Mutating an antibody against a Bacteroidales beta helix protein

The target is a right-handed beta helix domain-containing protein from Bacteroidales, possibly a single domain of it: MLLINSKDAFWNTEHVTVYDSELIGEYLGWHSHNLRLVNCKISSTQPLCYAHDFVMENCVMADDADLCFEYSSINATIKSLVHSVKNSRSGSIMAESYGEIILDENIKAPGNCELRLWDNTTCFNQ

The starting antibody Fv has a heavy chain (HC) and a light chain (LC), each numbered sequentially: VH: QVQLQQSGAELVRPGTSVKVSCKASGYRSTYYFMEWIKQRPGQGLEWIGVILSYNGDTNYNEKFRVKATLTADKSSSTAYMQLSSLTSDDSAVYFCARARLSYWGQGTLVTVSA VL: DIVMTQAAPSVPVTPGESVSISCRSSKSLVNPDGDNYLFWFLQRPGQSPQVLIYRASTRDSGVPDRFSGSGSGTAFTLRISRVEAEDVGVYYCMQYLERPYTFGSGTRLEIK

The two are predicted to dock like this:
Amino acid sequence: MLLINSKDAFWNTEHVTVYDSELIGEYLGWHSHNLRLVNCKISSTQPLCYAHDFVMENCVMADDADLCFEYSSINATIKSLVHSVKNSRSGSIMAESYGEIILDENIKAPGNCELRLWDNTTCFNQ
Amino acid sequence: QVQLQQSGAELVRPGTSVKVSCKASGYRSTYYFMEWIKQRPGQGLEWIGVILSYNGDTNYNEKFRVKATLTADKSSSTAYMQLSSLTSDDSAVYFCARARLSYWGQGTLVTVSA
Amino acid sequence: DIVMTQAAPSVPVTPGESVSISCRSSKSLVNPDGDNYLFWFLQRPGQSPQVLIYRASTRDSGVPDRFSGSGSGTAFTLRISRVEAEDVGVYYCMQYLERPYTFGSGTRLEIK
């Protein structure tokens, strides 16, 4: 398990895959292209915003991961509660649960991002 | 910090209907889903079903499909459960819960008395 | 429907000691992702149920580490170490692998 503890980790990256890591710090992965996280734990406020073609596989979002995925295209499987998802632009998310699902006037509602639970319950779809 | 506030206790006659409300407050969510659970005094818990606020879709435990009707009002952040054709077996505390049973309302006691 | 069985309707415990609560399912709760889809809840007197454990072994946020879940397939255990007075209540298991979701009958924890 690799520990990465820094602010603004993976900003503006292209085609990076991170395995089996704990990622701590604010604003993880902003403006990334084809960032892929596999079996990672995310402890980051406002993580993974403005991400393009972002992928998560079997990741865990910590309790402080708030206002996630804003303006991102995302395909994610998450084995935890996501405290809040805000204005995700497109793709699909499967999570244990969602604390809050936030869409405001800054994203044309509804976006094309499907939010599901692991039992195939769709919490939000276009 | 999310709070779910349910409507007050109901005393009703057999054969009538009752409507229980569950209002969410203190959070930023635009959309939600609401699950409903029945607890009879001294007995266990039963899952009734779920409603999705974004489109009104429901999924029911078949045991309750005729008994319960779930609705939701997005603009007021309020979900409703109507119980029809009440019998003494419907006397229970009814809970609403959201975020996959992570946040629960305080419960609404429904008493069906002849 | 998947039947959830909690064989013990109550378990007594002396404060400071440990206790285990058992739950069995009529069908394996293992999802294709390899995890077991089982909740543990605590309902304290006069309160609504609260989640303690999800996916059989993962503690919910804010739950003390003296609560732990274990087991796989059809047999599950909730262990409470160093029991405190605030732990009094009824403990329920619940499967959420398939609908309708179903609860065990509950096990009351009693302080001696």
């Amino acid at each position: 398990m690799l520990l990465i503890n820094s602010k603004d980790a993976f900003w503006n990256t292209e085609h990076v895959t991170v395995y089996d890591s704990e990622l701590i710090g604010e604003y993880l992965g902003w403006h990334s292209h084809n960032l892929r996280l596999v079996n990672c734990k995310i402890s980051s406020t406002q993580p993974l915003c403005y991400a393009h073609d972002f992928v998560m596989e079997n990741c865990v979002m910590a309790d402080d991961a708030d206002l996630c995925f804003e303006y991102s295209s995302i395909n994610a499987t998450i084995k935890s509660l996501v405290h809040s998802v805000k204005n995700s632009r497109s793709g699909s998310i499967m999570a244990e649960s969602y604390g809050e699902i936030i869409l405001d006037e800054n994203i044309k509602a509804p976006g094309n991002c499907e939010l599901r639970l692991w039992d195939n319950t769709t919490c939000f779809n276009q | 910090q999310v709070q779910l506030q349910q409507s007050g206790a109901e005393l009703v006659r057999p054969g009538t209907s009752v409507k229980v409300s569950c209002k969410a407050s203190g959070y930023r969510s635009t959309y939600y889903f609401m699950e409903w659970i029945k607890q009879r005094p001294g007995q266990g818990l039963e899952w009734i079903g779920v409603i999705l606020s974004y489109n009104g879709d429901t999924n029911y435990n078949e045991k309750f499909r005729v008994k319960a009707t779930l609705t939701a009002d997005k603009s007021s952040s309020t979900a409703y459960m109507q119980l029809s054709s009440l019998t003494s077996d419907d006397s229970a505390v009814y809970f609403c819960a959201r975020a996959r049973l992570s946040y629960w309302g305080q419960g609404t006691l429904v008493t069906v008395s002849a | 429907d998947i039947v959830m069985t909690q064989a013990a309707p109550s378990v007594p415990v002396t404060p400071g000691e440990s206790v285990s609560i058992s739950c069995r399912s009529s069908k394996s709760l293992v999802n294709p992702d390899g995890d077991n889809y089982l909740f543990w809840f605590l309902q304290r007197p006069g309160q609504s149920p609260q989640v303690l454990i999800y996916r059989a072994s993962t503690r919910d946020s804010g739950v003390p580490d003296r609560f732990s879940g274990s087991g796989s397939g059809t047999a599950f255990t909730l262990r409470i170490s160093r029991v405190e007075a605030e732990d009094v209540g009824v403990y329920y298991c619940m499967q959420y692998l398939e609908r309708p979701y179903t609860f065990g009958s509950g096990t009351r924890l009693e302080i001696k």

Every structure and binding outcome here comes from computation, not experiment.

1. HC F33 in CDR-H1 rests on target L117 and C123, while LC Y96 in CDR-L3 hydrogen-bonds to target E96. What follows from HC F33->N with LC Y96->E? The variant ranks far worse, with no reliable pose, so the starting design remains the incumbent. A polar amide probably suits the hydrophobic patch poorly, and the new glutamate may repel target E96.

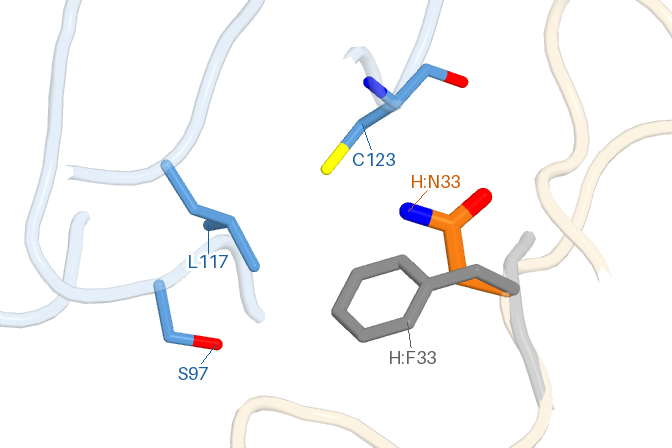
HC F33->N is laid onto the earlier pose near target S97, L117 and C123, with the old side chain gray, the new one orange and the target blue. Here and below, any dashes link polar atoms that lie close in one sampled model; the text goes by what most predictions agree on, which may be fewer bonds.

2. HC Y54 in CDR-H2 lies against target F124 and N125, and the framework residue LC Y54 against target E96. How do HC Y54->W and LC Y54->E fare? The predicted effect is strongly negative. No dependable pose emerges, but tryptophan may be too bulky, and another acid near target E96 could be repelled.

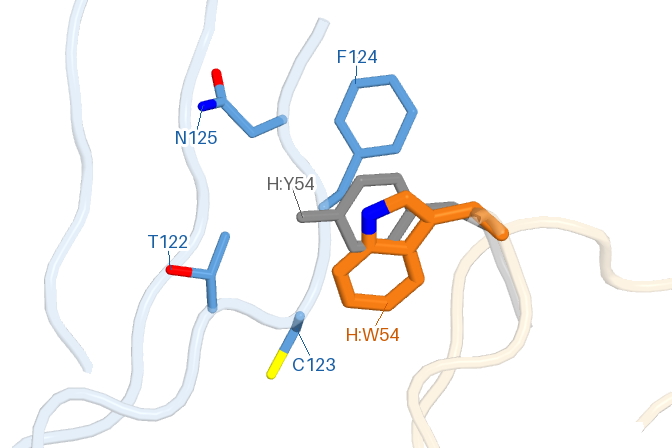
HC Y54->W is laid onto the earlier pose beside target T122, C123, F124 and N125.

3. HC R28 in CDR-H1 forms salt bridges with target D66 and E100, and LC D35 in CDR-L1 forms one with target K79. What happens with HC R28->L and LC D35->N? The variant scores far below the incumbent and has no trustworthy pose. Both mutations neutralize a charge that complemented the target, a likely cause, though their shares cannot be separated.

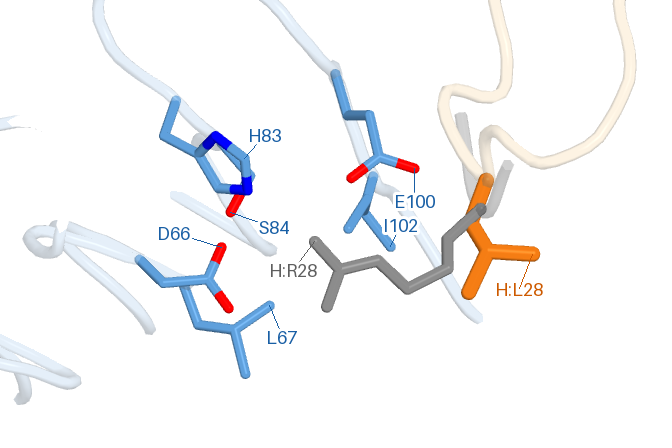
HC R28->L is laid onto the earlier pose near target D66, E100 and I102.

4. HC L52 in CDR-H2 grazes target T121 and T122, while LC Y37 in CDR-L1 leans on target W118. What comes of HC L52->R with LC Y37->P? The pair is predicted to be harmful. The arginine finds a salt bridge with target E114 and the proline meets target N120, but the pose shifts, separating HC Y54 from target F124 and LC D35 from target K79. The new contacts apparently cannot repay those losses.

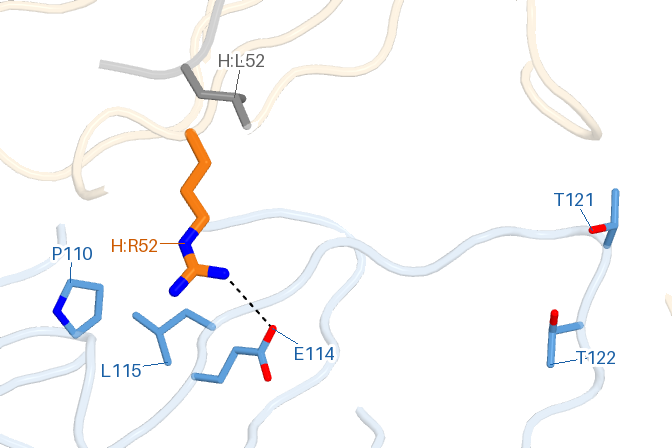
HC L52->R is shown with target E114, L115, T121 and T122.

5. HC G26 and HC M34 in CDR-H1 make no lasting target contact, and LC S61 in CDR-L2 hydrogen-bonds to target D63. Where do HC G26->N, HC M34->E and LC S61->Y lead? The variant ranks better and becomes the incumbent, with all three carried forward. The tyrosine lies against target D63, the asparagine brushes target E100, and the glutamate stays out of contact. HC Y27 and HC Y103 also engage target G99, while HC R98 releases it. Broader surface contact may explain the gain, but no mutation is tested alone.

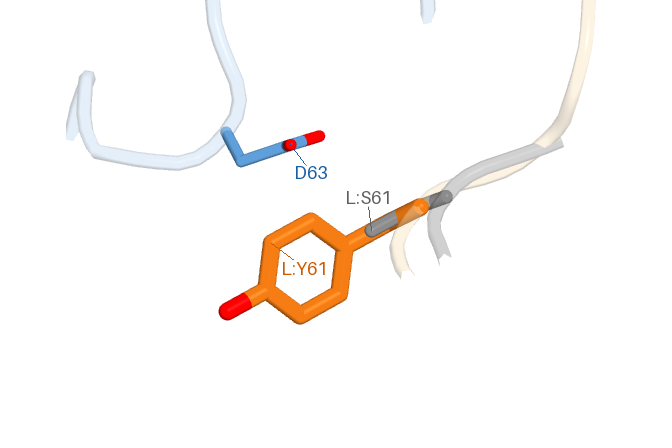
LC S61->Y is shown beside target D63.

6. HC L52 now rests on target T121, and HC R100 in CDR-H3 makes a salt bridge with target D119. What is the effect of HC L52->V and HC R100->I? It is predicted to be very harmful, leaving no reliable pose. Isoleucine cannot pair with an aspartate, which is a plausible cause, and the shorter valine may also lose its reach.

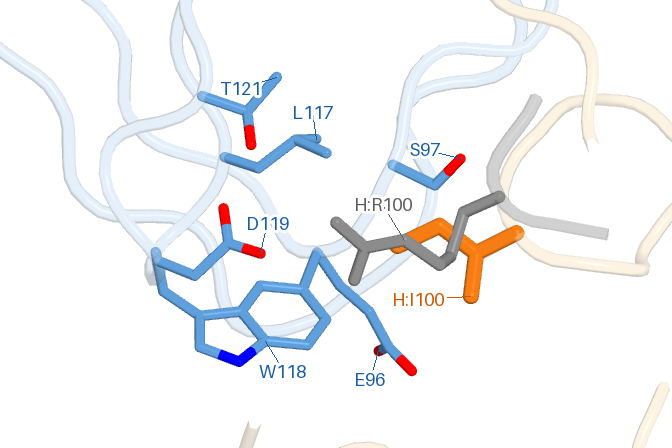
HC R100->I is shown with target S97, W118, D119 and T121.

7. HC Y27 in CDR-H1 touches target E100 and hydrogen-bonds to the backbone of target G99, while LC Y96 still bonds to target E96. How does a variant with HC Y27->F and LC Y96->K rank? It ranks worse. The phenylalanine, lacking a hydroxyl, only skims target E100. The lysine makes a salt bridge with target E96, but LC Y54 loses its hold on target S80 and E96. Charge pairing may be a poor substitute for the ring of LC Y96 and the packing around it.

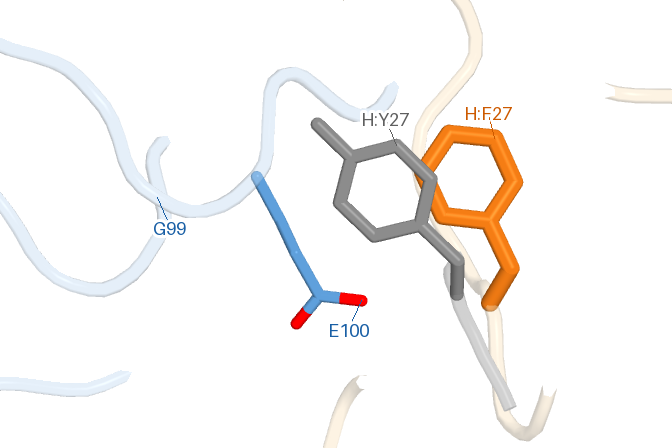
HC Y27->F is shown near target G99 and E100.

8. LC Y37 sits against target W118, whereas LC D60 in CDR-L2 has no stable partner. What do LC Y37->F and LC D60->Y bring? The predicted effect is positive, and both join the incumbent. Phenylalanine keeps the contact with target W118, suggesting that the hydroxyl is dispensable. The new tyrosine settles on target L81, which LC Y54 now engages too. Covering this leucine with aromatic rings is a plausible source of the gain.

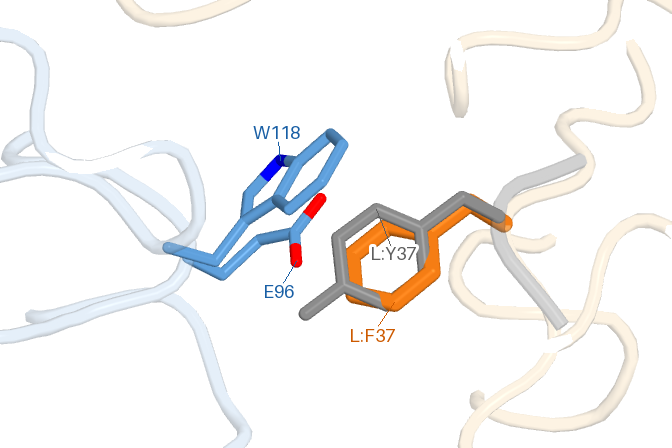
LC Y37->F is shown with target E96 and W118.

9. HC Y54 contacts target F124 and bonds to the backbone of target N125, and LC Y96 touches target E96 and W118. What if the mutations are HC Y54->V and LC Y96->M? The variant scores below the incumbent. Neither replacement keeps a steady contact, and LC Y60 slips off target L81. Both sites seem to suit tyrosine's combination of a flat ring and a hydroxyl.

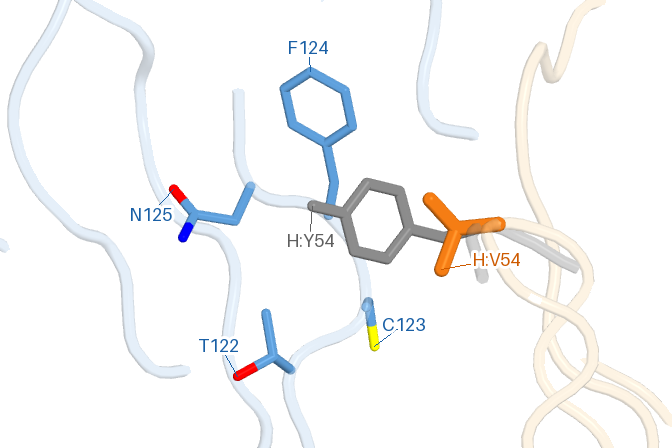
HC Y54->V is shown near target T122, C123, F124 and N125.

10. HC Y31 in CDR-H1 covers target L103 and F124, HC L52 meets target T121, and LC Y54 spans target S80, L81 and E96. How do HC Y31->S, HC L52->I and LC Y54->A work out? Together they are predicted to be harmful. The serine bonds to the backbone of target C123 and still touches target F124, and the isoleucine contacts target T121 and C123. However, the serine leaves target L103 and the alanine hardly reaches target E96, so lost aromatic surface probably outweighs the additions.

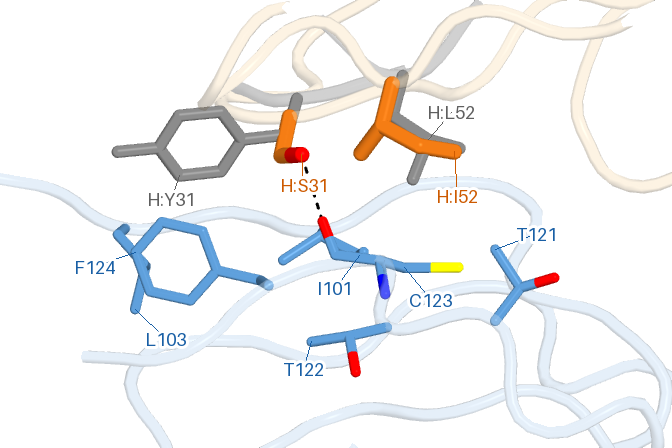
HC Y31->S and HC L52->I are shown with target L103, T121, C123 and F124.

11. HC Y27 still engages target G99 and E100, and LC N31 in CDR-L1 just brushes target W118. What results from HC Y27->G with LC N31->L? The pair is predicted to be harmless but brings no gain, so the incumbent stays. The glycine makes only faint contact and the leucine none that lasts, while HC V2 and the backbone of HC S29 pick up target E100. Neighbors can apparently compensate, which suggests that the loss in variant 7 owes more to LC Y96->K.

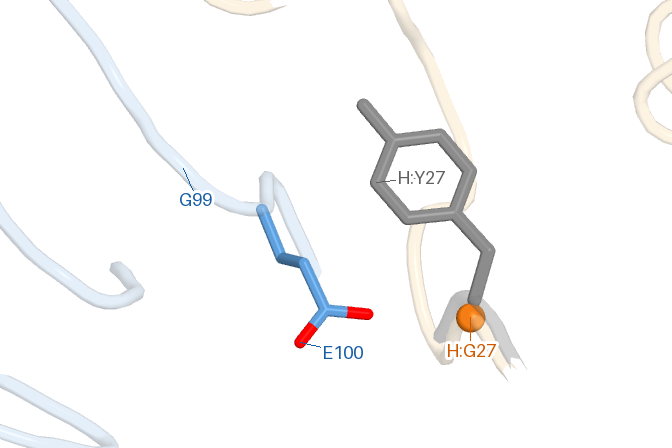
HC Y27->G is shown near target G99 and E100.

12. HC F33 now lies on target L117 and T121, while LC R99 in CDR-L3 pairs with target D119 and hydrogen-bonds to target T121. What is the verdict on HC F33->I and LC R99->K? The variant ranks about level with the incumbent and is not kept. Isoleucine fits against target L117 and C123, so this patch seems not to need a ring. The lysine scarcely reaches target D119, and the contacts do not explain why that costs so little.

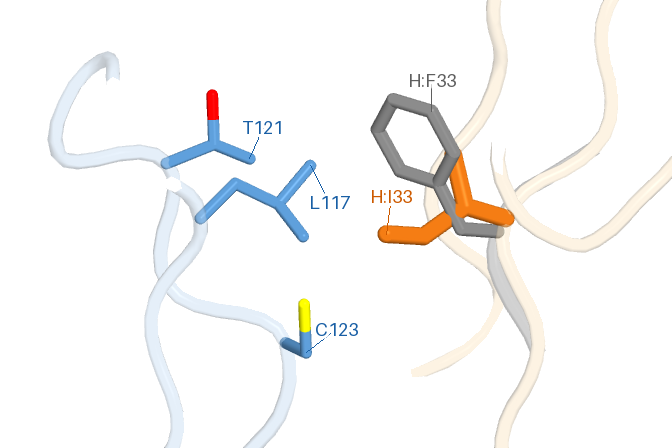
HC F33->I is shown with target L117, T121 and C123.

13. HC R28 holds target D66, E100 and I102. In CDR-L3, LC L97 grazes target W118 and LC Y101 hydrogen-bonds to target D119. What follows from HC R28->K, LC L97->Y and LC Y101->A? The variant ranks far worse. The lysine loses the salt bridges and only skims target I102, the new tyrosine brushes target D119, and the alanine has no steady partner. Positive charge alone may not replace arginine's reach, although the lost LC Y101 bond could matter as much.

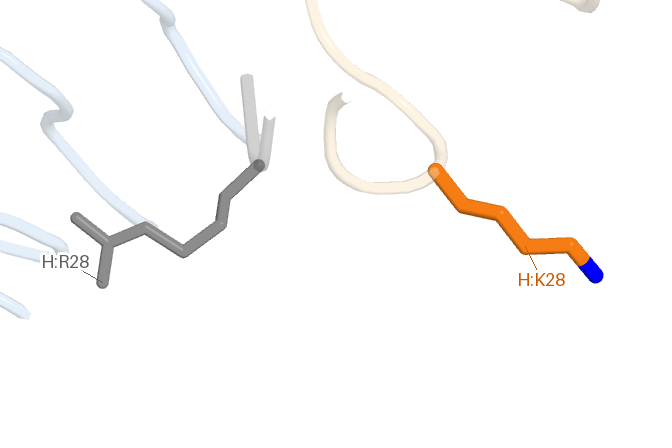
HC R28->K is shown with the old binder laid onto the new pose and no target residue close enough to draw.

14. HC S29 in CDR-H1 touches target E100 and bonds to the backbone of target I101, while HC F33 rests on target L117 and T121. How do HC S29->K and HC F33->L compare? This variant scores above the incumbent and replaces it. The leucine meets target C123, and the lysine lightly touches target I101, I102 and L103. HC Y31 gains a backbone-to-backbone hydrogen bond with target I101, and HC Q1 and HC V2 reach target H83 and E100. HC Y27 loses its contacts and HC R28 releases target D66, so the gain may reflect a reseating of the whole loop.

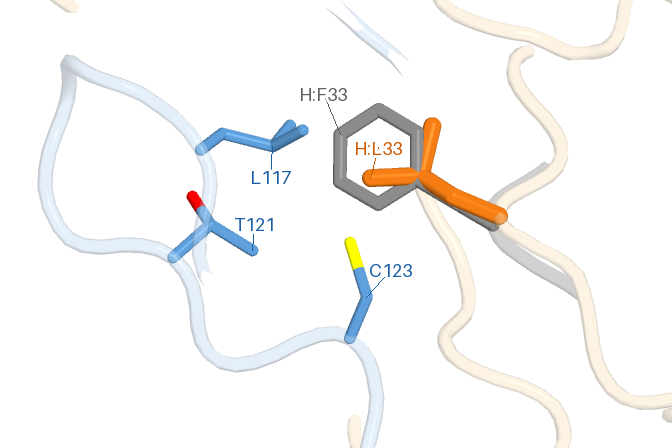
HC F33->L is shown with target L117, T121 and C123.

15. HC Y31 lies across target I101, L103 and F124, and LC Y60 rests on target L81. What do HC Y31->W and LC Y60->V do? Their predicted effect is strongly negative, and neither is kept. Tryptophan preserves the backbone bond to target I101 but leaves target L103, and valine loses target L81. HC Y103 also lets go of target L81 and H83, and HC A99 of target S97. The smaller valine may undermine the aromatic cluster around target L81, or the larger tryptophan may displace the heavy chain.

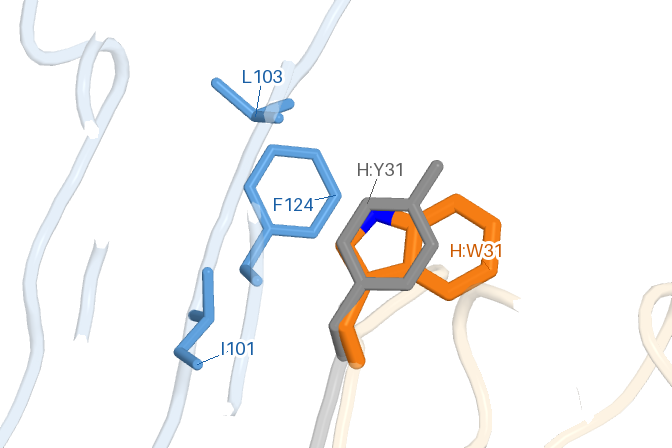
HC Y31->W is shown with target I101, L103 and F124.

The best design is variant 14, which ranks far better than the start in predicted binding. It carries HC G26->N, S29->K, F33->L and M34->E, with LC Y37->F, D60->Y and S61->Y.

Its sequence is: VH: QVQLQQSGAELVRPGTSVKVSCKASNYRKTYYLEEWIKQRPGQGLEWIGVILSYNGDTNYNEKFRVKATLTADKSSSTAYMQLSSLTSDDSAVYFCARARLSYWGQGTLVTVSA VL: DIVMTQAAPSVPVTPGESVSISCRSSKSLVNPDGDNFLFWFLQRPGQSPQVLIYRASTRYYGVPDRFSGSGSGTAFTLRISRVEAEDVGVYYCMQYLERPYTFGSGTRLEIK

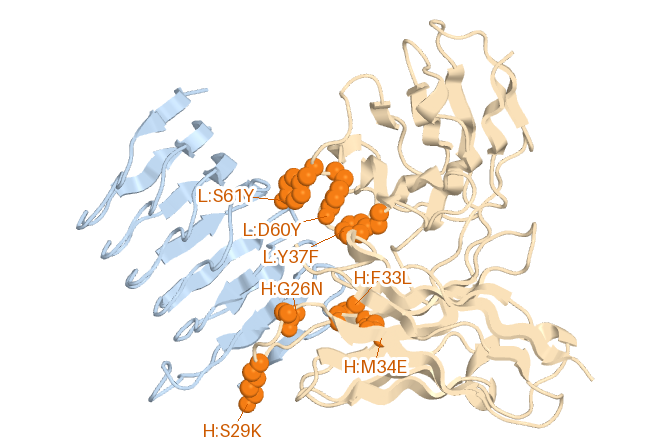
The final complex is shown with the target pale blue, the binder pale orange and side chains that differ from the start as orange spheres.

What does this target want? With the caution that every mutation was tested in company, the predictions favor aromatic cover for its loops: LC Y60, LC Y61 and HC Y103 around target L81, LC Y54 and LC Y96 at target E96, and a ring at LC position 37 against target W118. They also favor tyrosines at HC positions 31 and 54 around target F124, with the backbone of HC Y31 bonded to target I101. HC position 33 suits a hydrophobic side chain near target C123, while HC position 27 appears more forgiving.

Among polar contacts, the predictions favor keeping HC R28 against target E100, HC R100 and LC Y101 against target D119, and LC D35 against target K79. They disfavor removing these partners, placing acids beside target E96, and exchanging the well-seated tyrosines for small residues or tryptophan. A new salt bridge is not expected to improve binding if it costs the packing around it.